Student: How does this 91-residue minibinder sit on its target, a GTP-binding protein from Burkholderia?

Target: MPAFSSSTVAAPDVLDKVRLRVWLKALPRAILRAKGSVRLADAQGAVATRVCRVAARRIRFSSMEDEGLASREGEGAMVFIGIFLRATRAVLRDGIVQCSVAAGTVATTSNVD

Starting binder: MTVEEMIKEINKVDDDIEDFIFDGKPMTKEEIKKAIERYFSLLKEIKEKATKEQLEENEDDLGDLSETDKENEEEKKDMLQLAELLLKKRQ

Tutor: Acidic side chains on binder helix 1 pair with target Arg33, Lys35, Arg53, Arg58 and Arg60, while the binder's Phe22 rests against target strands around Val79 and Ile81. Helix 4 covers target Phe4, Leu32 and Ile83. Every structure and outcome here comes from computation, not measurement.

Student: Call the best design so far the parent. What does the substitution Gly63→Gln do to it?

Tutor: The candidate ranks about the same, so the parent stays. The loop glycine only grazes target Arg57 and Arg58. Glutamine hydrogen-bonds to target Arg21 and meets Ile59, but salt bridges lost elsewhere may offset that.

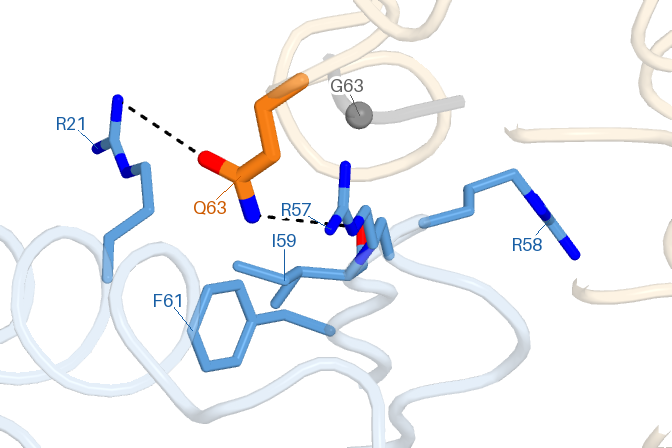
Gly63→Gln is shown with the old residue gray, the new one orange, and target Arg21, Arg57, Arg58 and Ile59 blue. Here and below, any dashes link polar atoms that lie close in one sampled model; only those that persist from model to model count as bonds in the text.

Student: What about Asn11→Glu, Glu75→Ile and Gln81→Arg?

Tutor: The predicted effect is neutral, and none is kept. Position 11 loses its hydrogen bonds to target Arg58 and Arg60, and position 81 leaves target Pro2 and Phe4. Position 75 trades a salt bridge with target Arg33 for packing against Ala56 and Arg57.

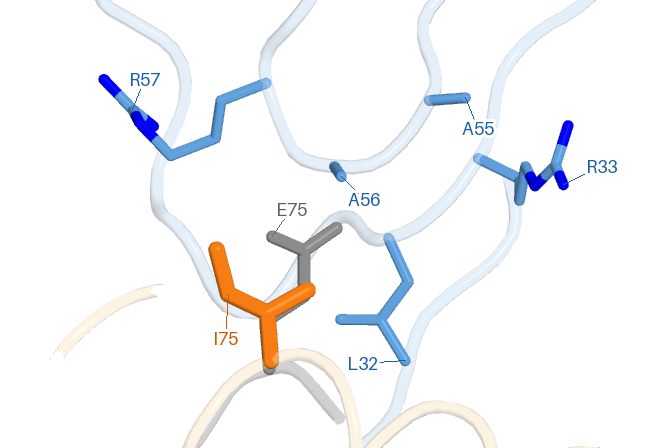
Glu75→Ile appears beside target Arg33, Ala56 and Arg57.

Student: And Asn11→Arg with Leu85→Tyr?

Tutor: The modelled interface improves, making this the parent. On helix 4, tyrosine keeps leucine's contact with target Phe4 and also reaches Met1. The new arginine gives up asparagine's hydrogen bonds and sits near the like charge of target Arg60. The ring's wider coverage is a plausible explanation, though neither substitution is isolated.

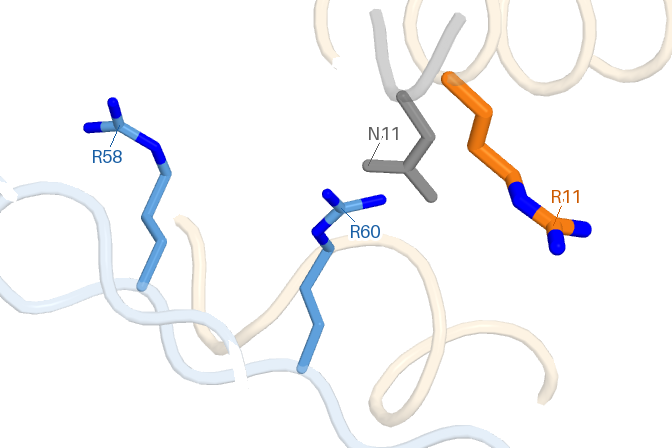
Asn11→Arg is drawn with target Arg58 and Arg60.

Student: How does Glu18→Asp fare?

Tutor: It is predicted to strengthen binding and is carried forward. This helix 1 acid still bridges target Arg33 and Arg53, while binder Asp14 and Ile21 gain packing against target Arg60 and Arg33, respectively. A side chain one carbon shorter may let the helix settle closer.

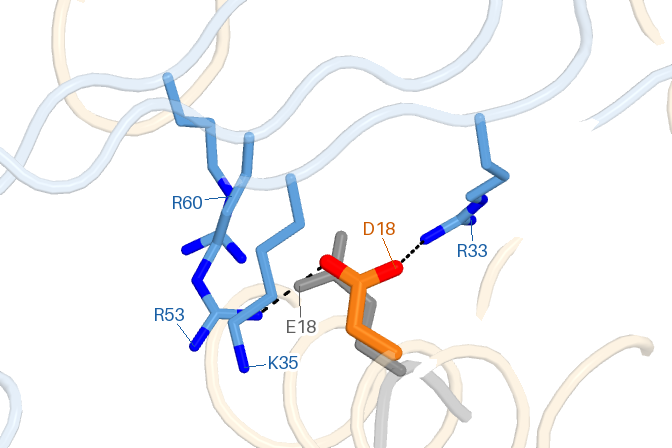
Glu18→Asp sits among target Arg33, Lys35, Arg53 and Arg60.

Student: What happens with Leu62→Val?

Tutor: The ranking holds steady, and leucine stays. Either side chain on helix 3 merely brushes target Arg58, so there seems little to lose.

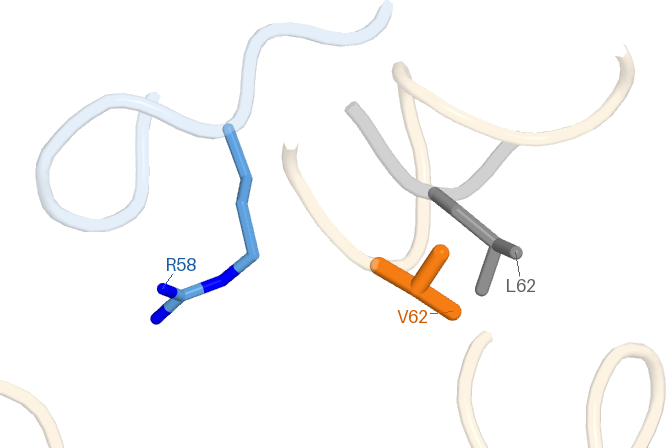
Leu62→Val is shown near target Arg58, with the old binder laid onto the new pose.

Student: And Ile17→Glu?

Tutor: The modelled interaction gets weaker, so isoleucine remains. Glutamate turns a glancing contact with target Arg33 into a salt bridge, but binder Asp14 loses its packing against target Arg60, and binder Glu67 its bridge to target Arg58. Another acid may disturb a charge network that already serves Arg33.

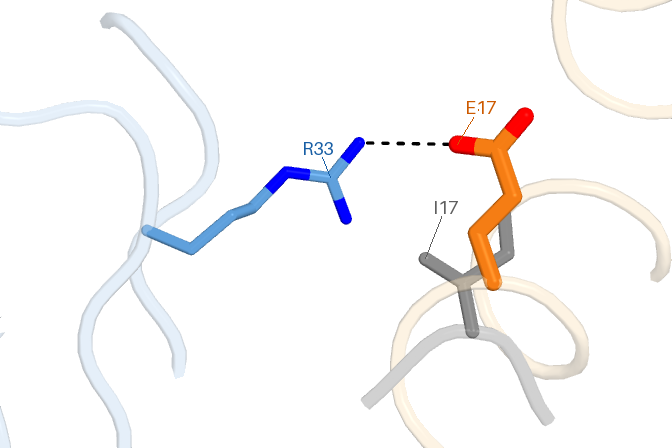
Ile17→Glu appears next to target Arg33.

Student: What does Gln81→Glu do?

Tutor: It ranks level with the parent and is not adopted. Glutamate still lies against target Phe4, and losing the contact with Pro2 apparently costs little.

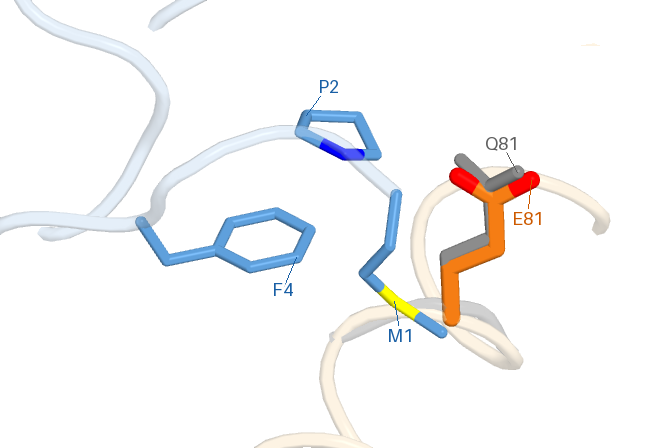
Gln81→Glu is drawn with target Met1, Pro2 and Phe4.

Student: How about Phe22→Tyr, Glu67→Trp and Tyr85→Leu?

Tutor: The candidate ranks worse and is dropped. Tyr22 adds hydrogen bonds to the target backbone at Ala34 and Lys35 but stops packing against Arg33. Trp67 forfeits a salt bridge to target Arg58 and a hydrogen bond to the Arg57 backbone, while Leu85 exchanges target Met1 for Ala3. Any of these could contribute.

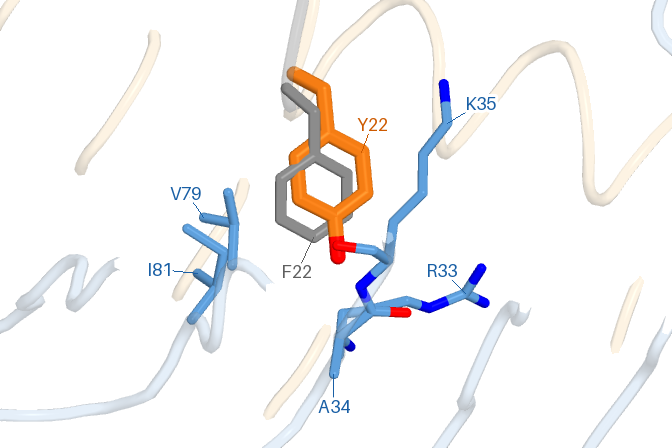
Phe22→Tyr faces target Arg33, Ala34, Lys35, Val79 and Ile81.

Student: And Phe22→Glu with Asp61→Trp?

Tutor: The modelled interface deteriorates sharply, so the parent stands. Phenylalanine lies across target Arg33, Ala34, Lys35, Val79 and Ile81, a patch that glutamate hardly reaches. Trp61 gains contacts with target Arg58 and Arg60 where aspartate had little, so the missing ring is the likelier cause. Even between basic residues, a site can favor a nonpolar group.

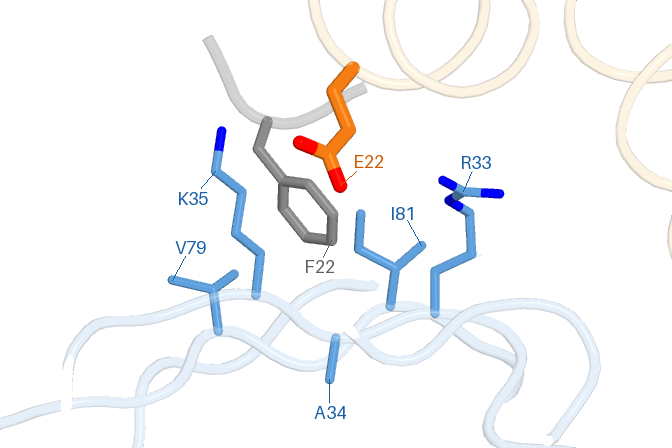
Phe22→Glu is shown with target Arg33, Lys35, Val79 and Ile81.

Student: What of Glu9→Gln and Ile21→Leu?

Tutor: Predicted binding is essentially unchanged, and neither is retained. Position 9 has no lasting contact either way. Leu21 keeps isoleucine's packing against target Arg33 but lets go of Ile81.

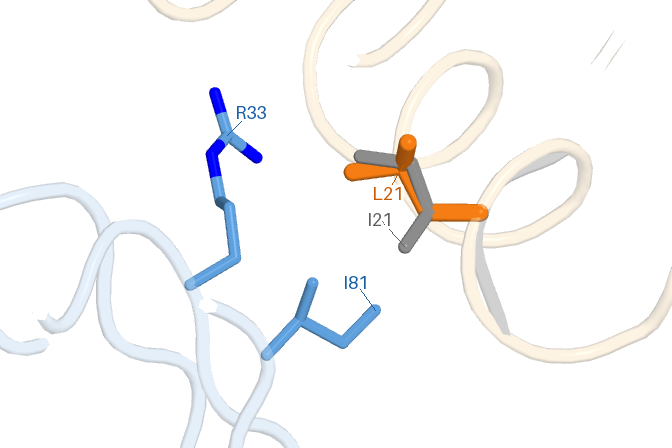
Ile21→Leu appears with target Arg33 and Ile81.

Student: How do Tyr39→Trp and Leu82→Val fare?

Tutor: Their predicted effect is strongly negative, and both are discarded. On helix 2, tryptophan still leans on target Arg58 but lacks tyrosine's hydrogen bond to it. On helix 4, the shorter valine keeps target Phe4 but loses Leu32 and Ile81, probably leaving nonpolar surface poorly covered.

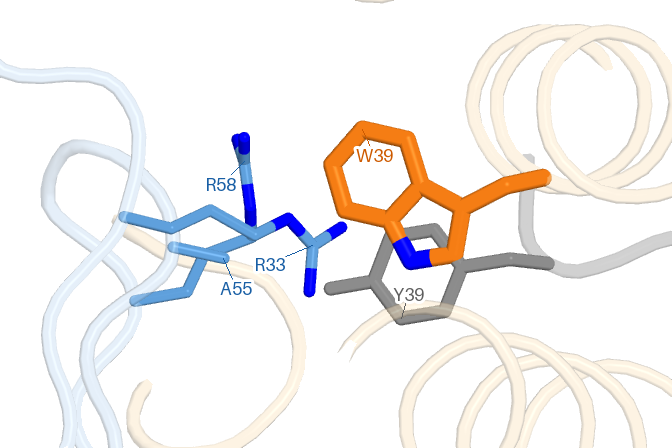
Tyr39→Trp lies beside target Arg33, Ala55 and Arg58.

Student: What about Ile17→Gln, Glu67→Asn and Met79→Glu?

Tutor: This candidate ranks far worse and is set aside. It cannot be placed reliably on the target, so its contacts are unknown. In the parent, Met79 nestles against target Leu32 and Arg33, Glu67 pairs with target Arg58, and Ile17 is peripheral. Putting charge into a packed site while removing a salt bridge could explain the result.

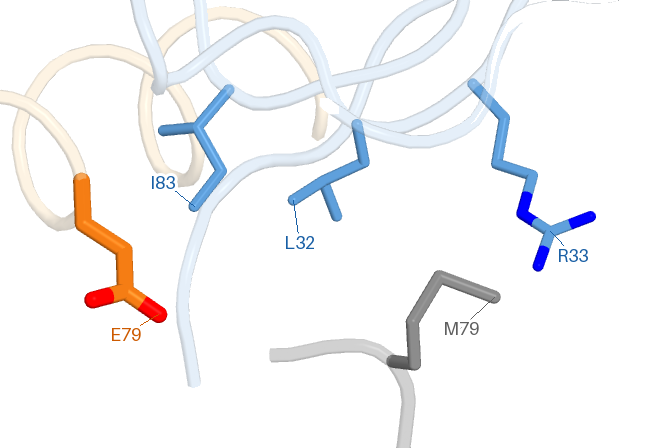
Met79→Glu is shown near target Leu32, Arg33 and Ile83, with the variant laid onto the parent's pose.

Student: And Asp14→Ser, Asp19→Leu and Asp78→Leu?

Tutor: The modelled interaction gets stronger, and this becomes the parent. Leu78 reaches target Ile83 as well as Leu32, a nonpolar surface that should suit it better than aspartate. Ser14 replaces salt bridges to target Arg33 and Arg60 with hydrogen bonds to Arg33. Position 19 loses a faint contact with target Lys35. The credit belongs to the set.

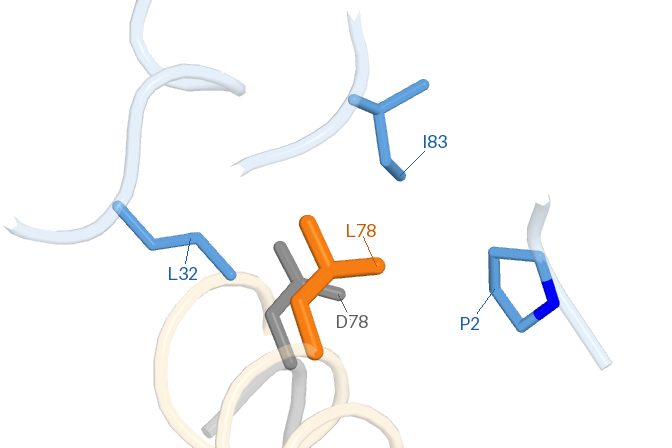
Asp78→Leu is drawn with target Pro2, Leu32 and Ile83.

Student: What does Leu62→Phe change?

Tutor: The predicted effect is negligible, so leucine stays. Like leucine and valine, the ring only skims target Arg58, suggesting that size matters little here.

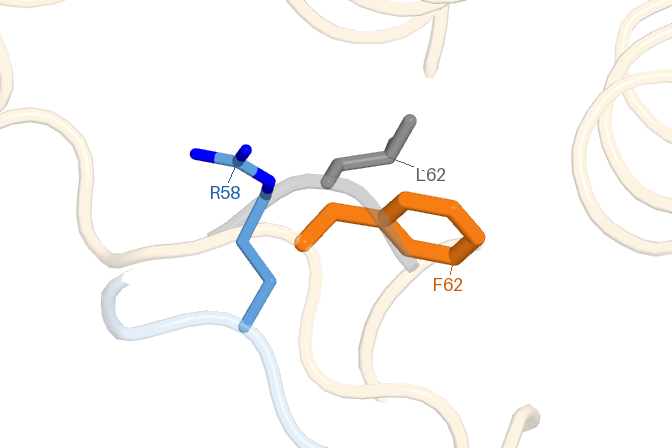
Leu62→Phe appears near target Arg58.

Student: How about Asp60→Gly, Ser66→Arg and Glu67→Asp?

Tutor: The candidate ranks alongside the parent without replacing it. Gly60 keeps the backbone hydrogen bond to target Ile59 but loses the salt bridge to Arg21. Arg66 brings like charge near target Arg57, where serine had no stable contact. Asp67 may compensate by pairing with target Arg29 and Arg57 besides Arg58.

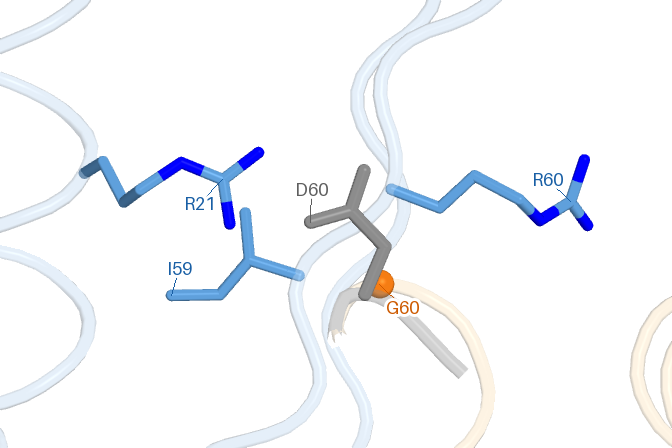
Asp60→Gly is shown with target Arg21, Ile59 and Arg60.

Student: And Ile17→Glu, Asp23→Gln and Tyr39→Asp?

Tutor: They are predicted to weaken binding greatly, and none is kept. No trustworthy pose emerges, so only the parent's contacts offer clues. The set removes the charge paired with target Lys35 and the ring against target Arg58, and includes binder Glu17, already unfavorable alone.

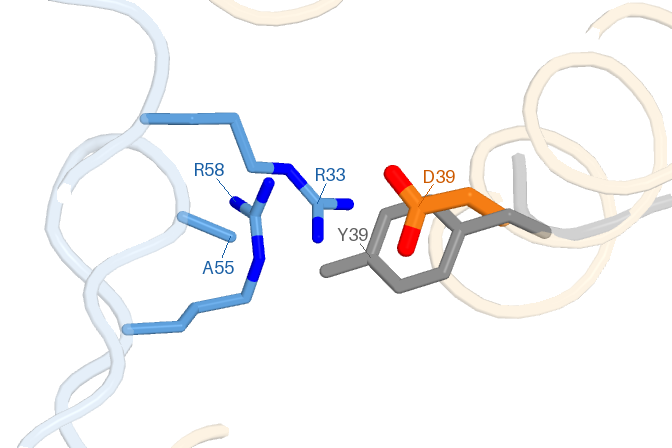
Tyr39→Asp appears with target Arg33, Ala55 and Arg58, with the variant laid onto the parent's pose.

Student: What happens with Leu82→Arg and Leu86→Phe?

Tutor: The modelled interface deteriorates badly, leaving the parent in place. Arg82 abandons target Phe4 and Ile81 and hydrogen-bonds to the backbone of Arg29, Ile31 and Leu32. Position 86, previously marginal, now meets target Phe4 and Arg33. The binder shifts, and its Ser14 and Asp15 lose their bonds to target Arg33 and Arg53. A charge in leucine's nonpolar site may force that move.

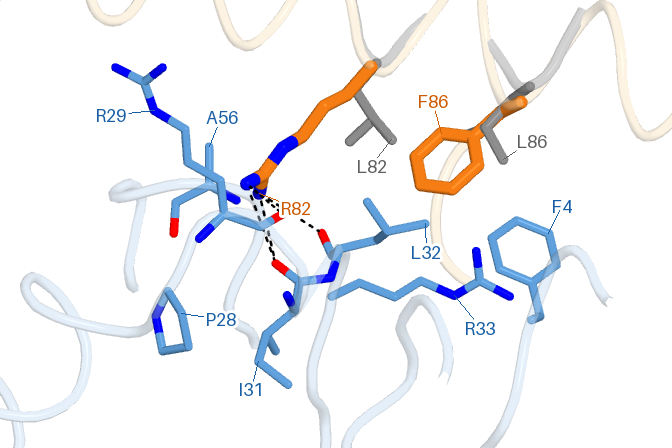
Leu82→Arg and Leu86→Phe are shown with target Phe4, Arg29, Ile31, Leu32 and Arg33, with the old binder laid onto the new pose.

Student: And Arg11→Gln, Tyr39→Trp and Asp60→Phe?

Tutor: The modelled interaction is about as strong as before, so the parent stays. Gln11 lies against target Arg60, which arginine scarcely reached, and Trp39 loses the hydrogen bond to target Arg58 but adds packing against Ala55. Position 60 disengages, while binder Asp61 picks up target Lys25, Arg58 and Ile59. Tolerance of tryptophan here points to Leu82→Val in the earlier pair, although the backgrounds differ.

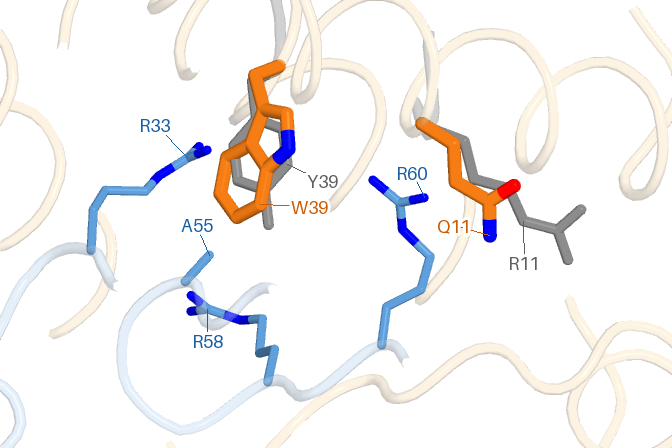
Tyr39→Trp and Arg11→Gln are drawn with target Arg33, Ala55, Arg58 and Arg60.

Student: Which design ranks best overall?

Tutor: The one carrying Asn11→Arg, Asp14→Ser, Glu18→Asp, Asp19→Leu, Asp78→Leu and Leu85→Tyr. It ranks far better than the start, and its interface is predicted with confidence.

Its sequence is: MTVEEMIKEIRKVSDDIDLFIFDGKPMTKEEIKKAIERYFSLLKEIKEKATKEQLEENEDDLGDLSETDKENEEEKKLMLQLAEYLLKKRQ

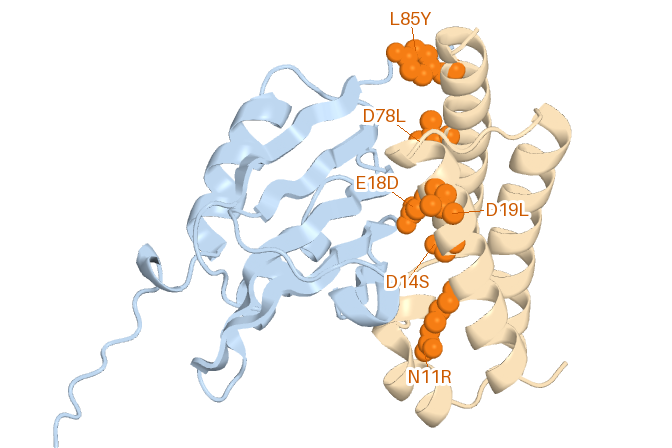
The whole complex shows the target in pale blue and the binder in pale orange, with side chains that differ from the start as orange spheres.

Student: So what does this target want from a binder?

Tutor: The predictions favor well-placed acids facing its basic strands: binder Asp15 at target Arg53 and Arg60, Asp23 at target Lys35, and the short Asp18, in preference to glutamate, at target Arg33 and Arg53. Binder Ser14 supplies neutral hydrogen bonds alongside them.

They also favor broad nonpolar coverage. That means binder Phe22 over target Val79 and Ile81, an aromatic ring at position 39 against target Arg58, and helix 4's Leu78, Met79, Leu82 and Tyr85 across target Leu32, Ile81, Ile83, Phe4 and Met1. Binder positions 11, 62 and 81 appear more tolerant.

They disfavor an extra acid at position 17, even though it forms a salt bridge. On the less direct evidence of combined substitutions, they also argue against shortening binder Leu82 or placing charge at positions 22, 39, 79 or 82.